Mutating a minibinder against cysteine dioxygenase

The target is cysteine dioxygenase: MTAITTAGTPGINRFTRSQLLRTAALFATDPDLERLVDLDAPERTWKRLDATDHLEIWLIGWPVGTSTGWHDHLDSEGAFLTVKGTLAEHSWSQRTAHERLLTEGEGRSFGSHHVHDVHNLGDTPALSVHVYSPALRGMTRYALLDGTLHATGVEKAGEQW

The starting binder is: MEFNIREFREALKERFEEADLEEASEEEILEILRELFREYMSEEELKERYEEVLDYIALYYMEDEKVVEAADKLEEELAKIFEEEER

Here is the predicted structure of the unmutated complex.
Amino acid sequence: MTAITTAGTPGINRFTRSQLLRTAALFATDPDLERLVDLDAPERTWKRLDATDHLEIWLIGWPVGTSTGWHDHLDSEGAFLTVKGTLAEHSWSQRTAHERLLTEGEGRSFGSHHVHDVHNLGDTPALSVHVYSPALRGMTRYALLDGTLHATGVEKAGEQW
Amino acid sequence: MEFNIREFREALKERFEEADLEEASEEEILEILRELFREYMSEEELKERYEEVLDYIALYYMEDEKVVEAADKLEEELAKIFEEEER
């Protein structure tokens, strides 16, 4: 069997999460990434590095104090890796938030419907590579109210993040 | 001097387009991969990265069974070569 356990079956994620994380790490080796975003901007900036129907790769620049807010990626699985600086991932499971700090070279993979909020809580800009499979179709947004996450809407990928 | 995955990807796409993947044999695809690896990576870079690059190729071209099979075969070839160097 190839590295893809269900090759040729539409609509099923065909990549292991470790393959997604290794792909993020591979793209993180590009020495020119920082030039593709604006780390001095007031908000996050981003660049799509690659896209097929089943693989999407994004570069995200994180000025100090910026975050994604709570969201998921619907049926897509994913991974991301910190290229520069430090990112804090807060993920939601078992009715509570869990924090992971990811410094340069460190990353995280996740399955479908993984709910998280990624922040630059450090004192310098950060840069990260994000990989999704299948390609993003959107995300559910959430608000944390009285210790519980509540879905607030669904957004299309890429243009409103 | 240094490997760049985005430059490699563009060269790979160009070579596969020139070869017409629908008509190319697995062996032709494998030879294209060998040539690209030799062109874009030093032996040291290849030893360090071949698994990651081949995973990426298989992910990018997952619906083309000949490409996936060629990538698997090249991975086996390179693993044997680098295993012999550890003797």

All structures and outcomes here are computed predictions, not laboratory measurements.

Round 1 makes the binder mutations E51->P, E52->D and L59->F. E51 has no steady partner, E52 rests on target L26, and L59 on target F15 and L55. Will the binder engage more strongly?

Prediction: No, about as strongly, so the starting design remains the current lead. D52 forms a salt bridge with target R22 and F59 trades target L55 for R14, but binder Y56 leaves target L26. Gains and losses may cancel.

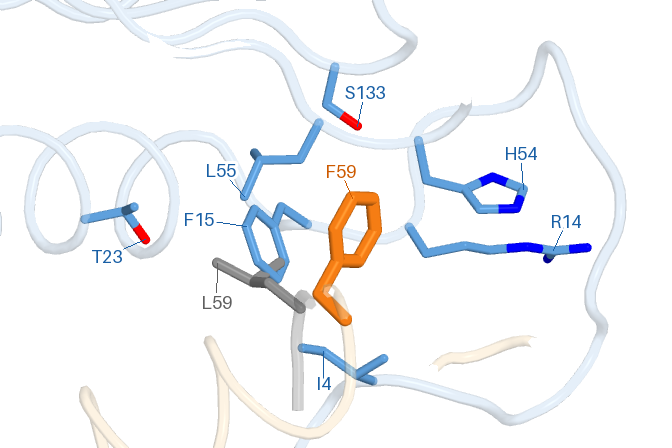
L59->F near target R14, F15 and L55, with the old side chain gray, the new orange and target residues blue. Only one of the repeated predictions is pictured each time, with dashes for its possible hydrogen bonds; some don't hold up in repeat predictions, and the text doesn't count them.

Round 2 tries E52->Q and Y60->N. E52 touches target L26, while Y60 lies against target D50 and T52. Does this improve binding, or is it a liability?

Prediction: Neither; it's neutral, and is not kept. Q52 retains its contact, and N60 hydrogen-bonds to target D50 and T52, perhaps compensating for the lost ring.

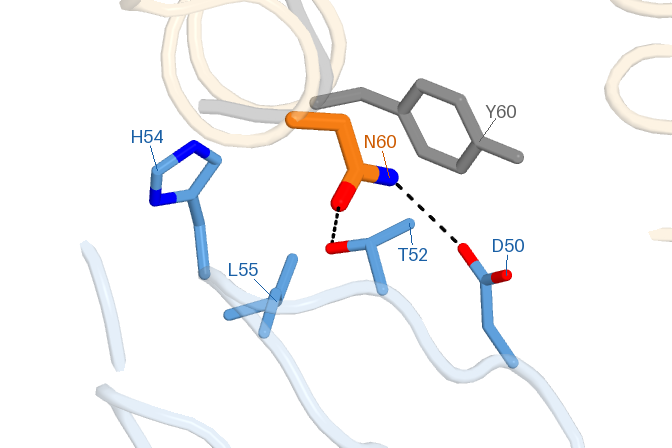
Y60->N beside target D50, T52 and L55.

Round 3 combines F3->V, E52->Y and Y56->I. F3 grazes target L26, E52 rests on it, and Y56 contacts target L26, F27 and L55 while hydrogen-bonding to D50. Does binding weaken or strengthen?

Prediction: It weakens greatly, and the variant is dropped. No reliable bound arrangement emerges. Losing the well-connected tyrosine is a likely cause, though not tested alone.

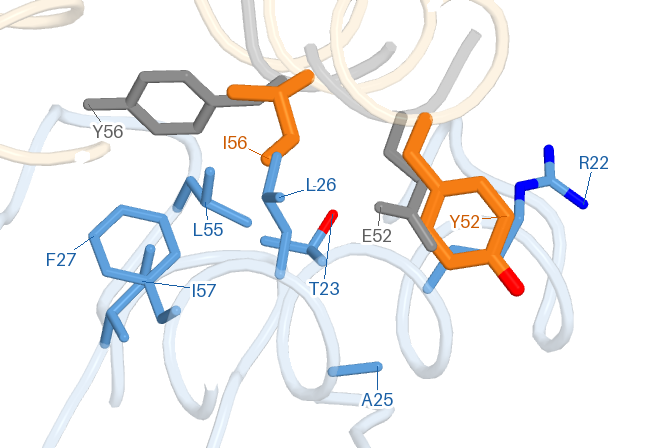
Y56->I and E52->Y near target L26, F27 and L55.

Round 4 brings R49->L, Y60->F and M62->Q. R49 meets target T29, Y60 target D50 and T52, and M62 target F15 and H54. Would binding be unaffected?

Prediction: No, it would drop, so the current lead stands. The binder shifts, losing the contacts from position 49 to target T29 and from 62 to target F15, while F60 keeps tyrosine's partners. Thinner packing may be responsible.

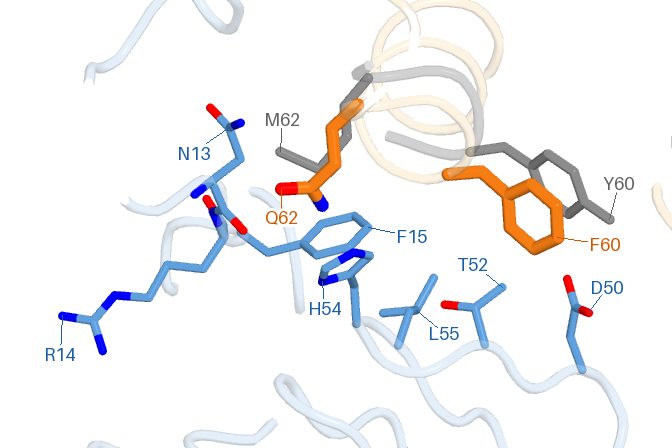
M62->Q and Y60->F with target F15, D50, T52 and H54.

Round 5 joins R49->L, E52->Q and Y60->K. R49 touches target T29, E52 target L26, and Y60 target D50 and T52. How does this look for binding?

Prediction: Promising; binding improves, and this becomes the current lead. K60 forms a salt bridge with target D50, while binder Q52 stays on target L26 and binder L49 skims it. The new charge pair is a plausible reason, though not isolated.

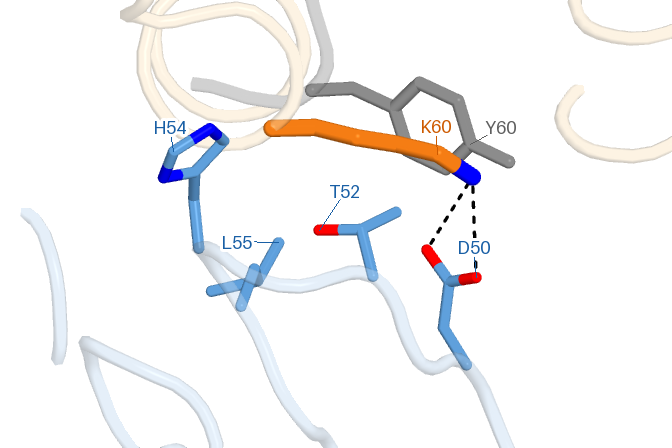
Y60->K beside target D50 and T52.

Round 6 introduces Y56->K and L59->K. Y56 sits among target T23, L26, F27, L55 and I57, and L59 against target L20 and L55. In which direction does this push binding?

Prediction: Sharply downward, and both are discarded. The binder cannot be placed with confidence, probably because burying charges against this largely hydrophobic patch is costly.

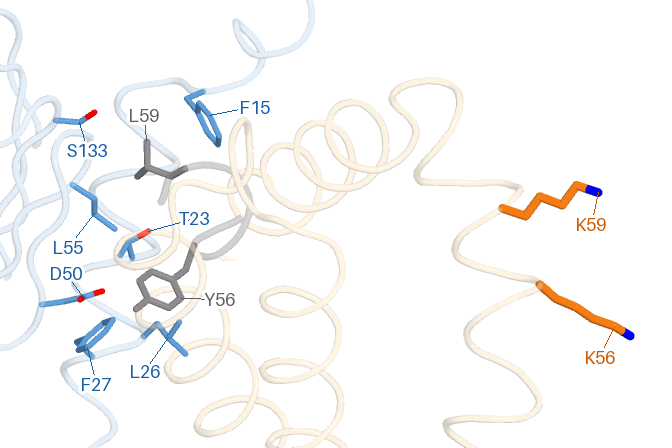
Y56->K and L59->K, overlaid on the earlier design's pose, near target F15, L26, F27 and L55.

Round 7 tests I5->V and L49->K. I5 leans on target L26 and F27, and binder L49 brushes target L26. Will these let the binder hold more tightly?

Prediction: No, about as tightly, and neither is kept. The binder shifts, yet V5 retains both partners and K49 only grazes target T29. A smaller hydrophobic residue seems sufficient at position 5.

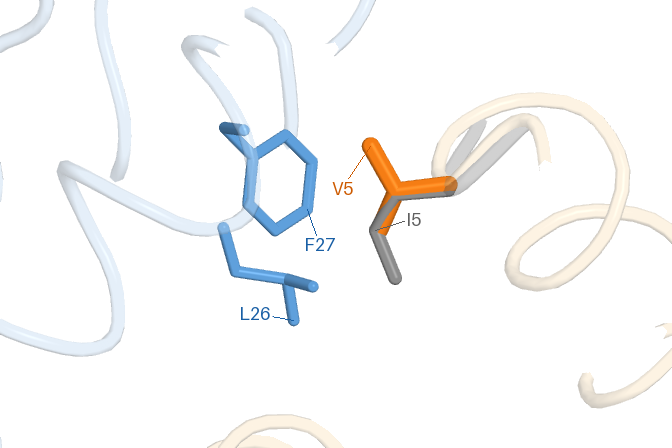
I5->V against target L26 and F27.

Round 8 pairs L59->G with D72->N. L59 contacts target L20 and L55, whereas D72 has no lasting contact. Is the pair a help or a liability?

Prediction: Neither; binding is similar, and the current lead stays. Both new residues hardly reach the target, but binder M62 gains target N13 and R14, possibly offsetting the missing leucine.

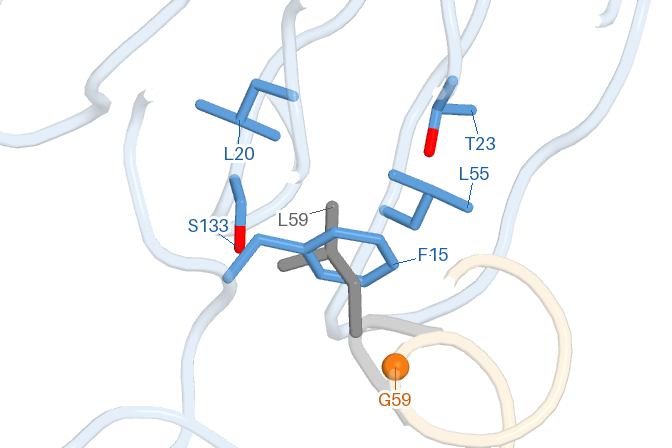
L59->G near target F15, L20 and L55.

Round 9 makes I5->M and L59->W. I5 touches target L26 and F27, and L59 target L20 and L55. Does this weaken or strengthen binding?

Prediction: Neither; it's steady, and the pair is set aside. M5 keeps its partners and W59 adds target F15, Q19 and T23, but binder Y56 loses target T23 and L26. The large ring may simply redistribute packing.

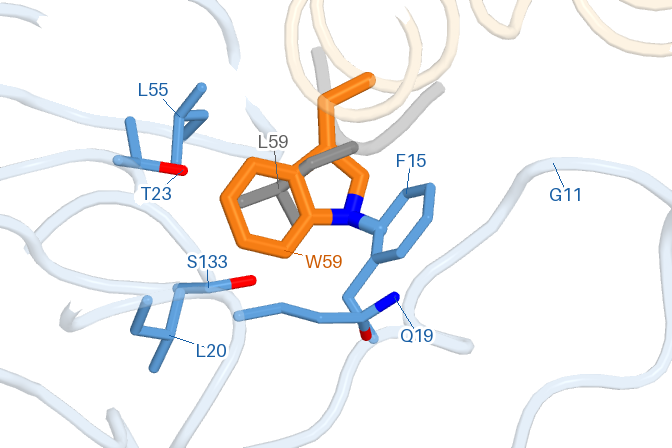
L59->W among target F15, Q19, L20 and T23.

Round 10 tries V53->R, D55->S and K60->I. V53 rests on target L26, while D55 and K60 form salt bridges with target R22 and D50, respectively. Would this leave binding unaffected?

Prediction: No, it would fall steeply, so none is retained. There is no dependable model of the complex. Removing both bridges and putting a charge beside a leucine could each contribute.

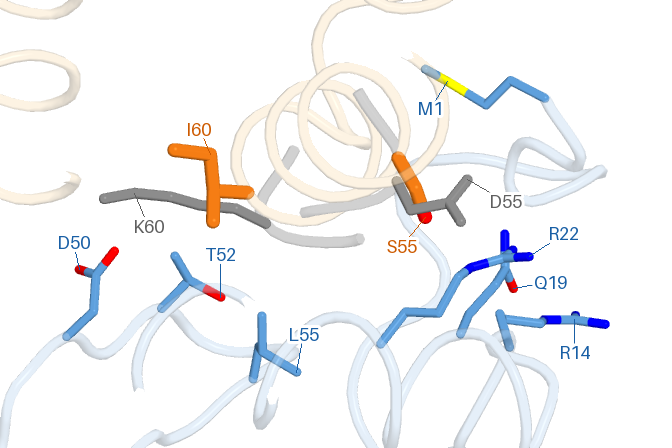
K60->I and D55->S with target Q19, R22 and D50.

Round 11 combines R6->E, D55->I and A58->P. R6 pairs with target D30, D55 with target R22 and Q19, and A58 has no steady partner. What is the outlook for binding?

Prediction: Poor; binding deteriorates, and the current lead stands. The binder shifts, and positions 6 and 55 lose their salt bridges, although I55 still touches target Q19 and R22. E6 may be repelled by target D30, and proline may strain the helix.

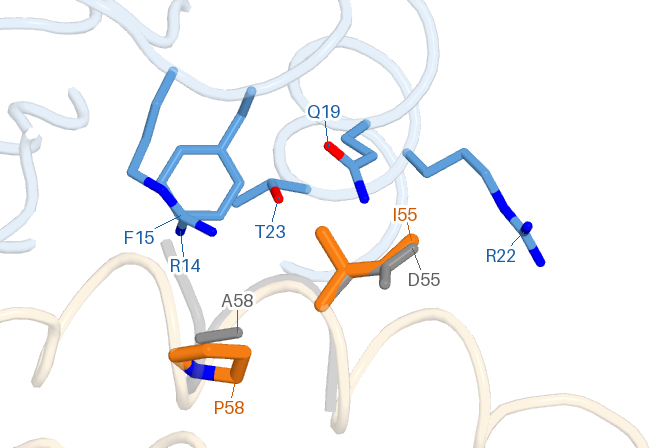
D55->I and A58->P near target F15, Q19 and R22.

Round 12 brings E51->V, M62->Q and E75->K. Only M62 has a steady contact, with target H54. Which way does binding move?

Prediction: Upward, and all three enter the current lead. The binder repositions, with V51 against target R22, Q62 on target F15 and H54, and K75 brushing target Q19. Added packing may explain it, but M62->Q also appears in the unfavorable round 4, so context seems to matter.

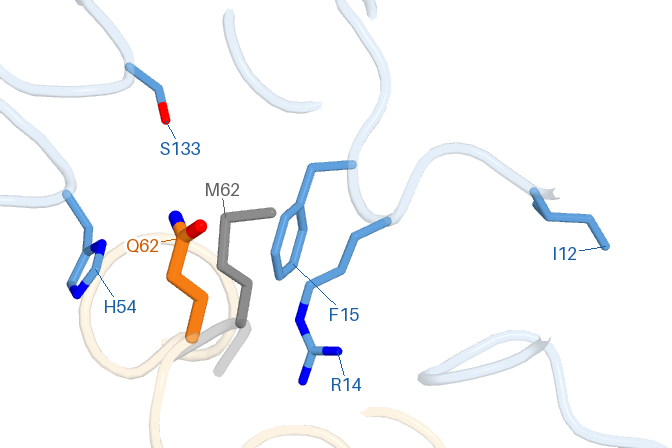
M62->Q beside target F15 and H54.

Round 13 tests Q52->E, A58->K and Q62->M. Q52 touches target R22 and L26, A58 target F15, and Q62 target F15 and H54. Will the binder engage more strongly?

Prediction: No, less strongly, so these are dropped. E52 loses target L26, and neither K58 nor M62 holds target F15, suggesting a cost to uncovering those hydrophobic residues.

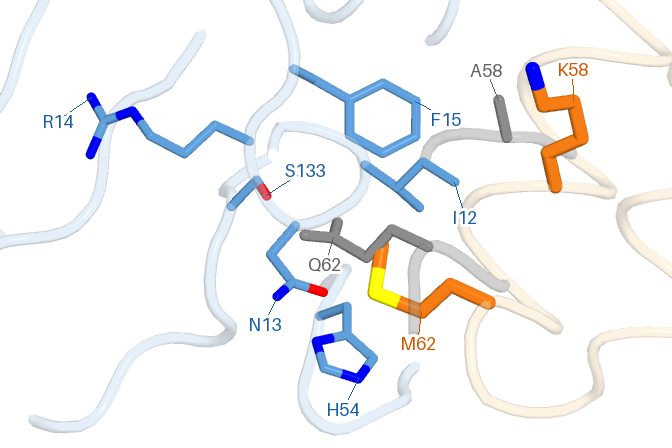
Q62->M and A58->K near target R14, F15 and H54.

Round 14 introduces I5->Y, A58->Y and E63->N. I5 meets target L26 and F27, A58 meets target F15, and E63 hydrogen-bonds to target H54. Does this improve binding, or is it a liability?

Prediction: It's a severe liability, and is discarded. Those contacts survive, but the binder shifts, separating its R9 from target D50 and its Y56 from target L26. The added bulk may displace it.

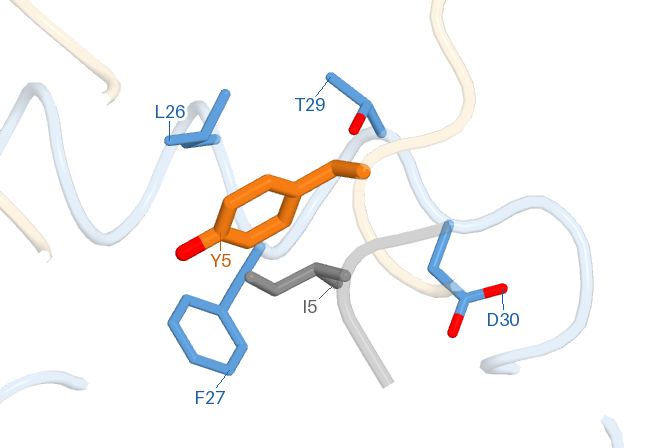
I5->Y by target L26, F27, T29 and D30.

Round 15 makes L49->N, Q52->M and K60->Y. Binder L49 skims target L26 and T29, Q52 touches target R22 and L26, and K60 bridges to target D50. Does binding weaken or strengthen?

Prediction: It weakens, leaving the current lead in place. M52 adds target A25, and Y60 lies on target D50 and T52 without a salt bridge, which is probably the greater loss.

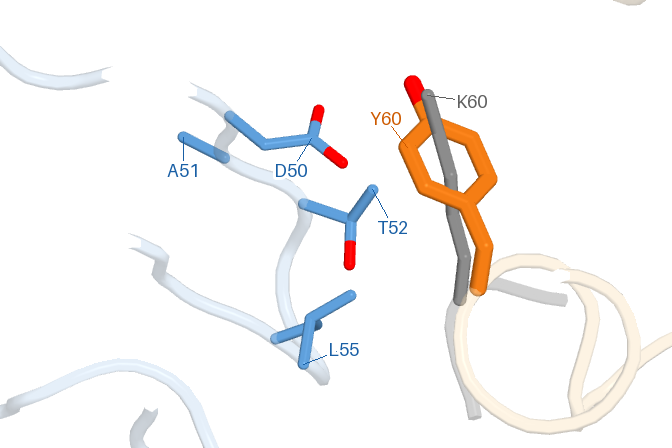
K60->Y beside target D50 and T52.

Round 16 tries M41->L, K60->V and E63->G. M41 has no steady contact, K60 pairs with target D50, and E63 hydrogen-bonds to target H54. Is it true that binding would be unaffected?

Prediction: No, it would drop, and none is kept. V60 touches target L55 instead, and G63 scarcely reaches target H54. Losing the polar links is the likely cost.

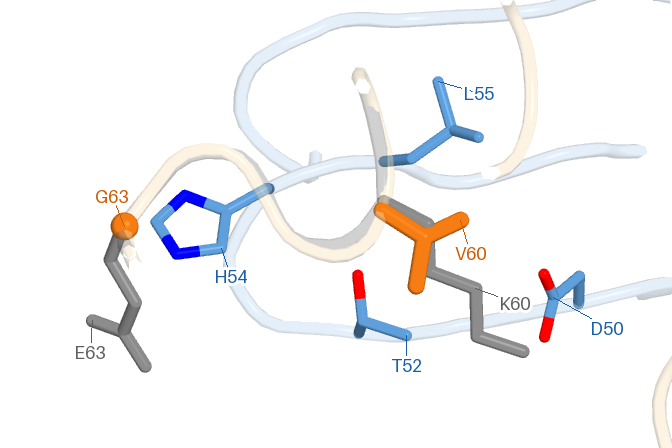
K60->V and E63->G with target D50, H54 and L55.

Round 17 pairs V53->A with A79->N. V53 rests on target L26, and A79 has no stable partner. How does this look for binding?

Prediction: Promising; binding improves, and both are carried forward. A53 only grazes target L26 and N79 gains no partner, but binder F3 settles onto target L26, and binder I5 and R6 onto target D30. The smaller alanine may allow closer seating, though neither mutation is tested alone.

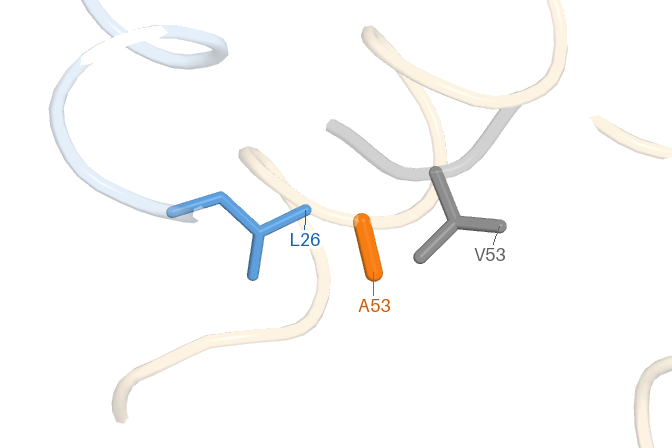
V53->A next to target L26.

The best design overall, predicted to bind far better than the start, carries R49->L, E51->V, E52->Q, V53->A, Y60->K, M62->Q, E75->K and A79->N: MEFNIREFREALKERFEEADLEEASEEEILEILRELFREYMSEEELKELYVQALDYIALKYQEDEKVVEAADKLKEELNKIFEEEER

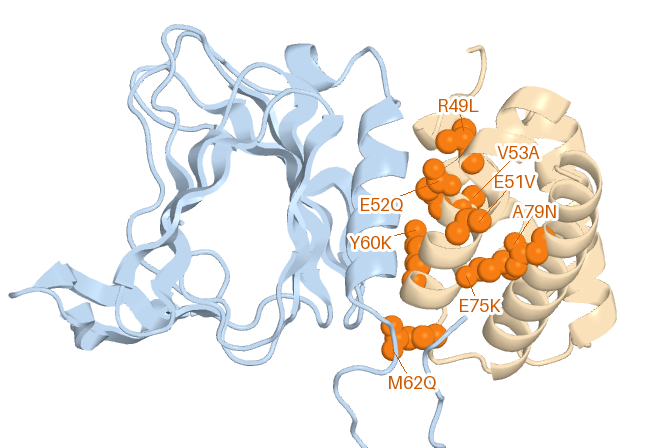
The final complex, with the target pale blue, the binder pale orange and side chains that differ from the start as orange spheres.

Against this target, the predictions favor a hydrophobic center ringed by polar links. Binder Y56 covers target T23, L26, F27, L55 and I57 and hydrogen-bonds to D50. Binder position 5 suits a nonaromatic hydrophobic side chain against target L26 and F27, while 59 tolerates leucine, aromatics and even glycine. Alanine appears to suit 53 and 58, and V51, Q52 and Q62 supply packing at the edges.

Around that center, the predictions favor positive binder residues at 6, facing target D30 and D32, and at 9 and 60, facing target D50, with binder D55 opposite target R22 and binder E63 at target H54. They disfavor replacing Y56, placing charges on the hydrophobic patch, adding large rings at 5 and 58 together, and giving up the salt bridges, although each lesson rests on mutations made in combination.